Mutating a minibinder against a DELTA-actitoxin-Afr1e-like protein

The target is a DELTA-actitoxin-Afr1e-like protein, or possibly one domain of it, from the fish family Polypteridae. Its binding site joins a helix bearing both charged and hydrophobic side chains to a neighbouring patch of strands and proline-rich loop.

Target sequence: MENCNTPSKTLEENVDLINLFISLQAGFRSVAIEIYNKTKSKSFTQPQIYCESGKLCIPPVPCLSPGEQEVCLFTKKTGTACGSVGVISYKFGGSRIALLFSNPFDYNIYDMKIGLLVDDQNSKTNYEQYRQMYYKEKTSCRFVKAVCGKEIPTLSLNSDGVKISANMSTCRNAILKLVFEDEY

Starting 72-residue binder: MKDLSGFSEKQLRSSFRVLKKKAEATLKAMETEEGKKNFYDVYGKDSIWLYEFFEALVKYNFEEFVEFLKNL

Every structure and binding outcome here is computed by a predictive model, not measured. Each candidate is made from the parent, the best design so far, and compared with it. Mutations always refer to the binder.

The first candidate is K22H/F54W. In binder helix 1, K22 forms a salt bridge with target E70, hydrogen-bonds to the backbone of P59 and V71, and rests against I58 and V61. F54, in helix 3, touches target P59. The pair leaves a much weaker predicted binder, with no reliable placement on the target. Histidine probably lacks lysine's reach and dependable charge, although the bulkier tryptophan may also contribute.

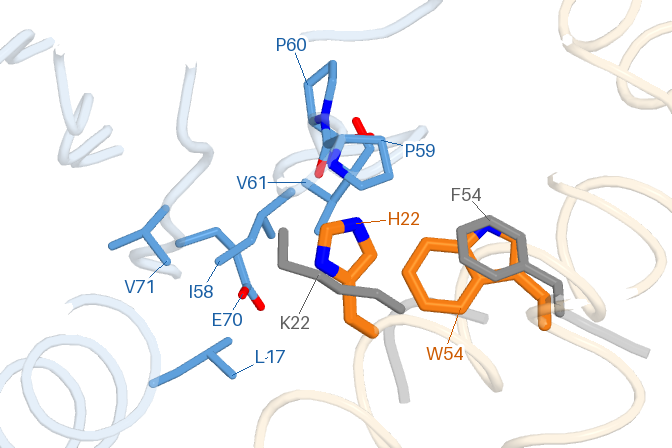
K22H/F54W near target P59, E70 and V71, with old side chains gray, new ones orange and target residues blue. Only one of the repeated predictions is pictured each time, with dashes for its possible hydrogen bonds; the description keeps to bonds found in a majority of the models.

In A25I/L69F, the helix 1 alanine originally touches target P62, and the helix 4 leucine lies against target L20, F21 and L24. Predicted binding is reduced. I25 adds contact with target V61 and binder N38 meets Q46, but F69 loses L20. A rigid ring may fit this hydrophobic surface less well than leucine.

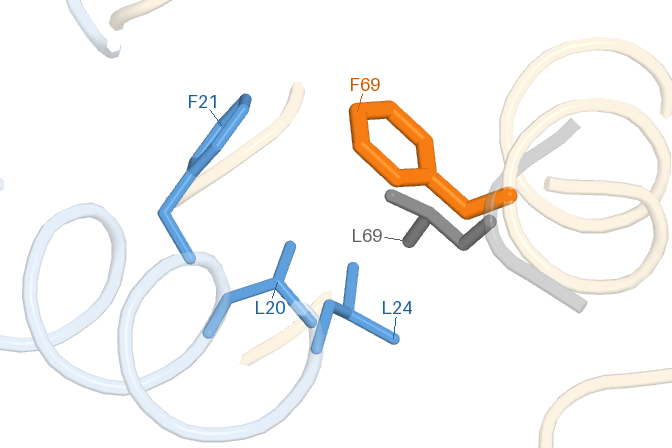
L69F beside target L20, F21 and L24.

V18H/K22Y replaces a helix 1 valine that touches target K9, E13 and L17, along with the lysine paired with E70. The variant is dropped, as it is expected to bind far worse. No dependable pose emerges. Tyrosine cannot form the salt bridge, and histidine may crowd the target helix.

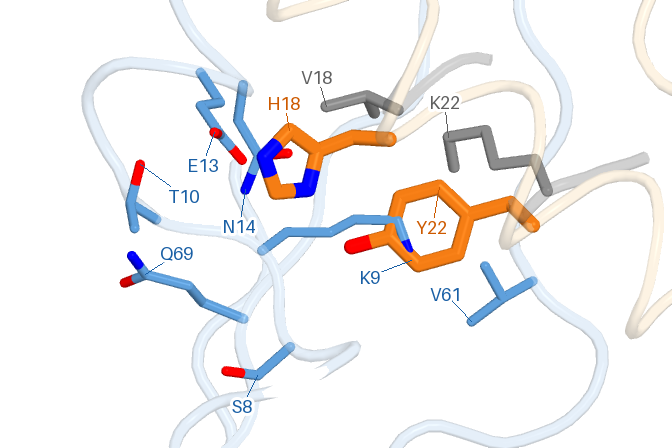
V18H/K22Y laid onto the parent's pose, near target K9, E13 and V61.

V42I/Y43W alters helix 2, where V42 grazes target P47, Q48 and I49, and Y43 lies on L56 and P59. Predicted affinity is about the same, so the parent stays. I42 settles against P47 and I49, and W43 keeps the tyrosine's partners. Elsewhere, binder N38 gains target Q46 while K22 loses V61. This edge seems to accept larger side chains without rewarding them.

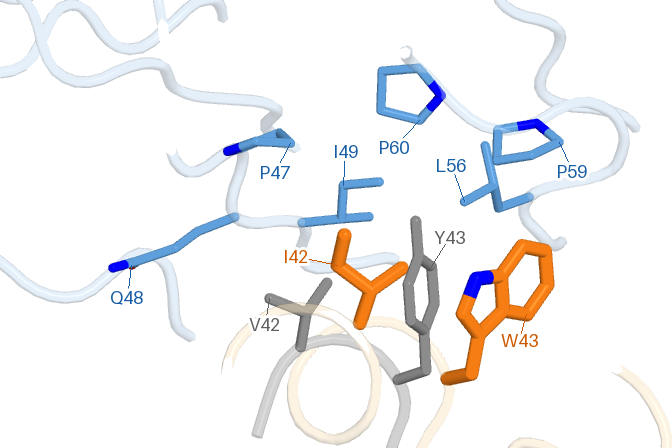
V42I/Y43W with target P47, I49, L56 and P59.

Next is Q11N/F65M. Q11, in helix 1, contacts target D16, while F65, in helix 4, only brushes target L20. Modelled engagement falls sharply, and the binder's position becomes uncertain. These modest contacts do not explain so large a loss. Asparagine's lower helix propensity, or the removal of an aromatic ring, might unsettle the binder's own fold.

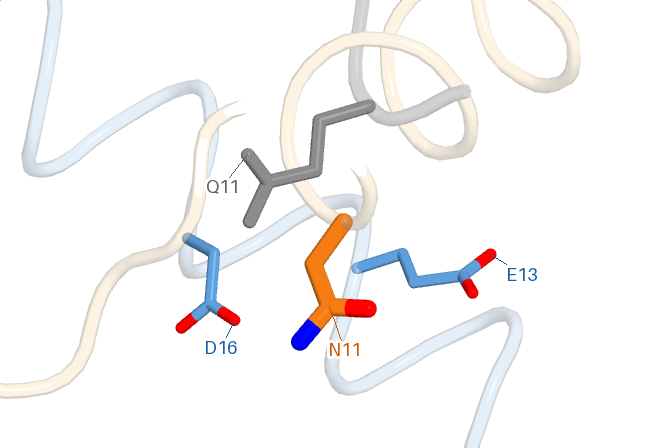
Q11N near target E13 and D16.

K22F/A29D changes the lysine that reaches target E70 and a helix 1 alanine resting on target P62. The mutations leave a far weaker predicted binder with no convincing pose. Phenylalanine offers neither a charge nor side-chain hydrogen bonds, and aspartate is probably a poor neighbour for a nonpolar proline ring.

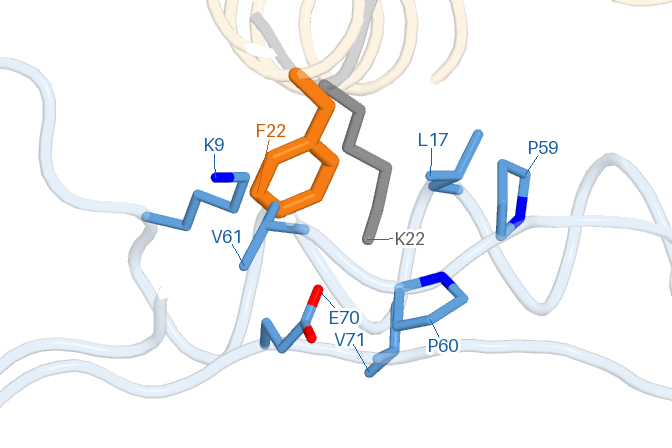
K22F laid onto the parent's pose, near target P59, E70 and V71.

F7W/L69F enlarges binder F7, a loop residue lying on target N19, L20 and S23, and again replaces the leucine on L20, F21 and L24. Computed binding is greatly reduced. Yet both new residues keep their partners, and W7 adds a hydrogen bond to S23. The contacts leave the loss unexplained, although both candidates carrying L69F have fared poorly.

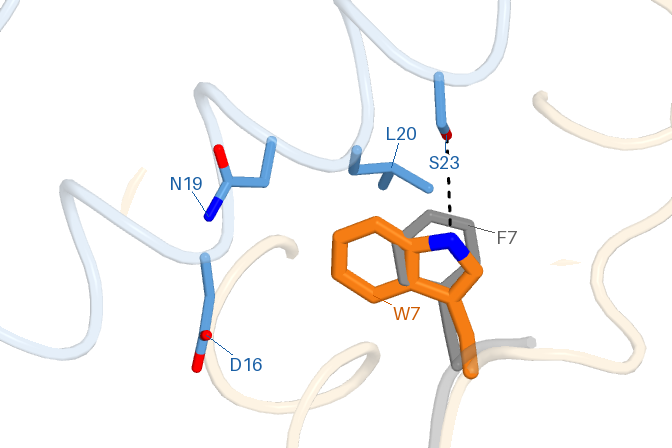
F7W with target N19, L20 and S23.

K21R/K22R exchanges adjacent lysines in helix 1. K21 has no persistent partner, whereas K22 bonds to target E70 and the nearby backbone. This variant is predicted to bind far worse and is set aside. It has no reliable pose, despite retaining both charges. The pocket around position 22 may need lysine's compact amino group, which arginine's broad tip cannot imitate.

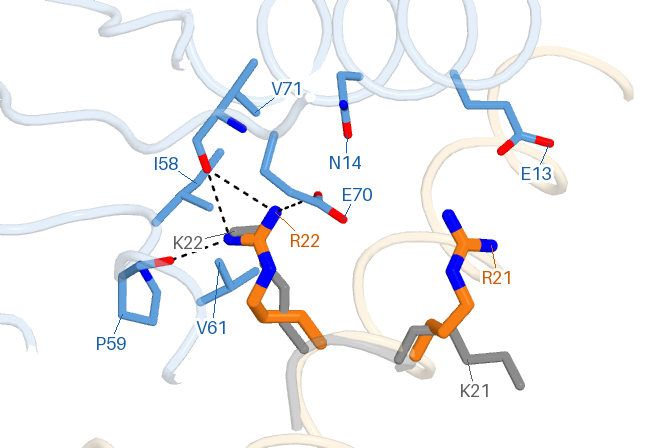
K21R/K22R near target E13, P59, E70 and V71.

K10L/S15G also lies in helix 1. K10 barely reaches target E12, while S15 touches target L17 and hydrogen-bonds to the backbone of D16 and L17. Predicted affinity worsens greatly. L10 finds no steady partner, and G15 only skims L17. Glycine removes the side chain and tends to loosen helices, which may account for the decline.

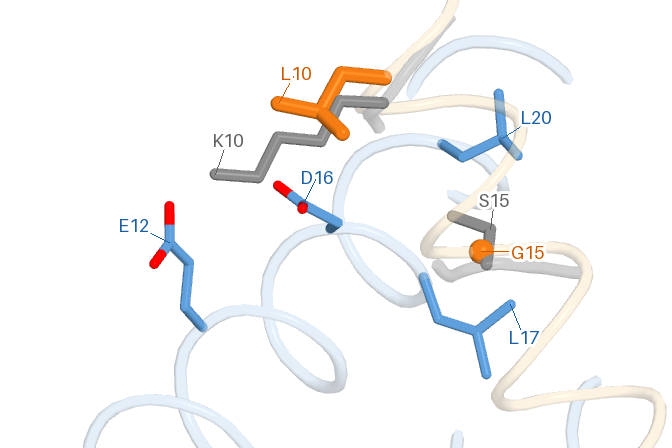
K10L/S15G with target E12, D16, L17 and L20.

L12S/K21L replaces a helix 1 leucine resting on target L20 and the unpaired K21. Engagement is expected to weaken sharply, and the model cannot place the binder with confidence. Small, polar serine probably fails to cover L20, although the lost charge at position 21 could matter too.

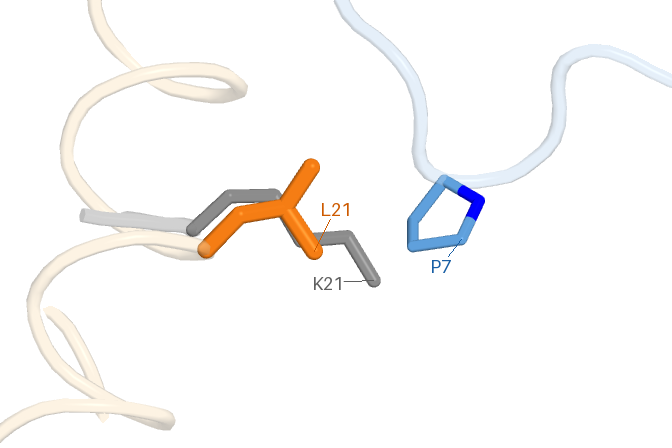
K21L laid onto the parent's pose, with target P7.

K21E/L69H reverses the charge of that same lysine and replaces the leucine against target L20, F21 and L24. The result is a much weaker predicted binder, again without a settled pose. Histidine is likely too polar for this patch, and glutamate may be repelled by the acidic residues of the target helix.

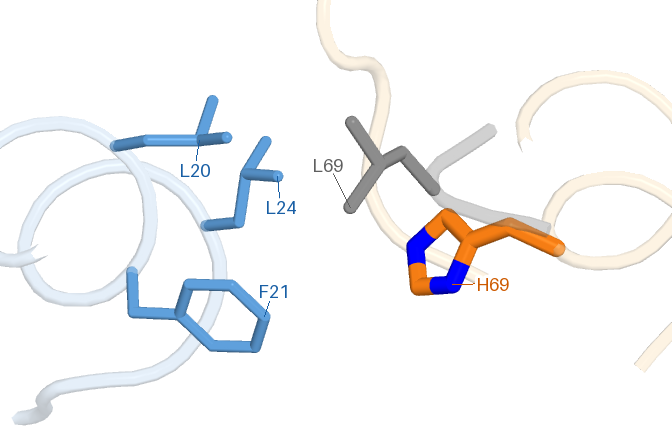
L69H laid onto the parent's pose, beside target L20, F21 and L24.

In K10R/L19I, the original lysine grazes target E12, and the helix 1 leucine contacts target F21. Binding is predicted to decline. R10 forms a salt bridge with target D16 and binder V42 gains I49, but I19 touches L17 instead of F21. Branching closer to the backbone may cost more in fit than the salt bridge returns.

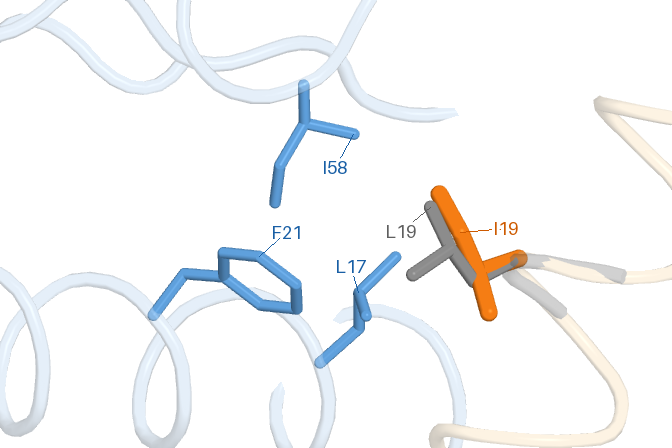
L19I among target L17, F21 and I58.

S15A/L50Y replaces the serine bonded to the backbone of target D16 and L17, together with a helix 3 leucine that has no lasting target contact. The variant is expected to bind better and becomes the parent. A15 gives up the hydrogen bonding but still presses on L17, while Y50 just brushes target L56. Binder N38 gains target Q46, and R17 approaches the like-charged K9. Unlike glycine, alanine favors a helix and offers a methyl group, a plausible benefit that cannot be separated from the tyrosine's effect.

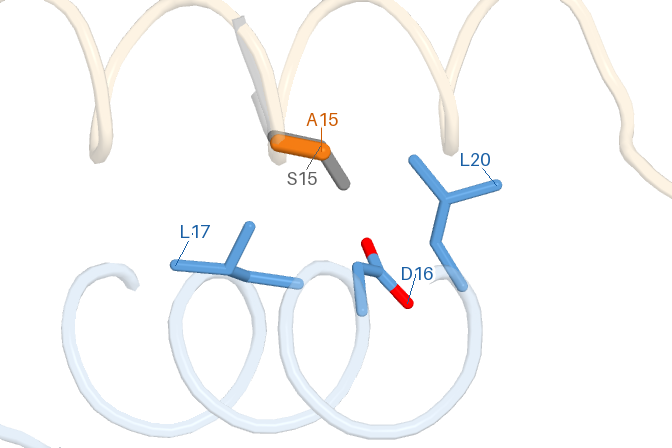
S15A beside target D16, L17 and L20.

V18A/K21R is made on this new parent, where V18 touches target E13 and L17 and K21 remains unpaired. Predicted affinity improves, and both mutations are carried forward. A18 keeps the valine's partners, while R21 forms a salt bridge with E13. Binder A15 gains target L20, K22 trades V61 for packing on P59, and N38 hydrogen-bonds to the P47 backbone. Binder Q11 loses D16, and S14 loses E13.

The smaller side chain may let the helices settle together while arginine reaches the glutamate, although neither mutation is tested alone. The result also points to K22R as the likelier problem in K21R/K22R.

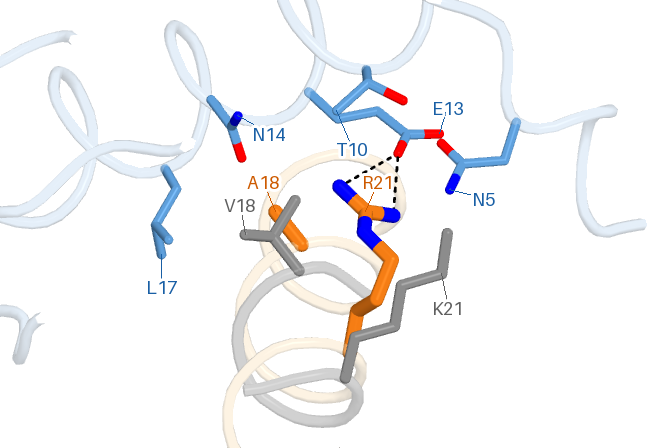
V18A/K21R with target E13, N14 and L17.

S8T/A25I changes a loop serine with no regular target partner and an alanine that now barely meets target P62. Modelled engagement is essentially unchanged, and the parent is retained. T8 remains unpaired, while I25 contacts V61 and P62. Binder K22 shifts its packing from target P59 to L17, V61 and V71, N38 loses its bond to P47, and R17 moves away from K9. The gains and losses may cancel. Since isoleucine is tolerated here, L69F looks the likelier liability in A25I/L69F.

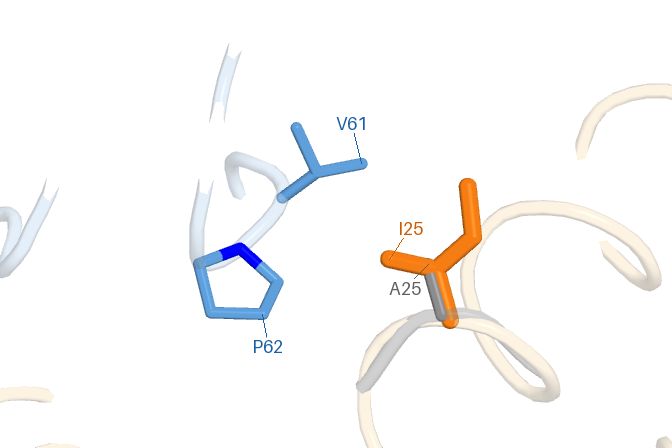
A25I beside target V61 and P62.

The best design is therefore the starting binder with S15A/V18A/K21R/L50Y. It has a confidently modelled interface and is predicted to bind far better than the start.

Final sequence: MKDLSGFSEKQLRSAFRALKRKAEATLKAMETEEGKKNFYDVYGKDSIWYYEFFEALVKYNFEEFVEFLKNL

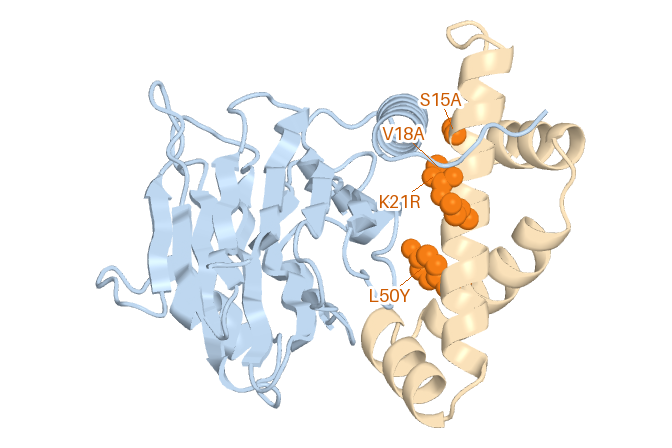
The final complex, with the target pale blue, the binder pale orange and the mutated side chains as orange spheres.

The predictions favor a binder whose first helix spans both parts of the site. Lysine suits position 22, where it meets target E70 and the backbone of P59 and V71. Every candidate replacing it fares much worse, though each carries a second mutation. Alanines at binder positions 15 and 18 fit against target L17, while R17 and R21 supply positive charge to target E13.

Around this centre, the predictions favor hydrophobic cover. Binder F7, L12, L19 and L69 lie over target L20 and F21, with L4, L69 and L72 on L24. Binder Y43 and F54 meet target P59, and A29 meets P62. Extra bulk at positions 25, 42 and 43 brings no evident gain. The paired results argue against glycine at 15, isoleucine at 19, polar residues at 12 or 69, and phenylalanine at 69. This target appears to prefer small side chains where the helices meet, well-placed positive charges, and leucines on its hydrophobic face.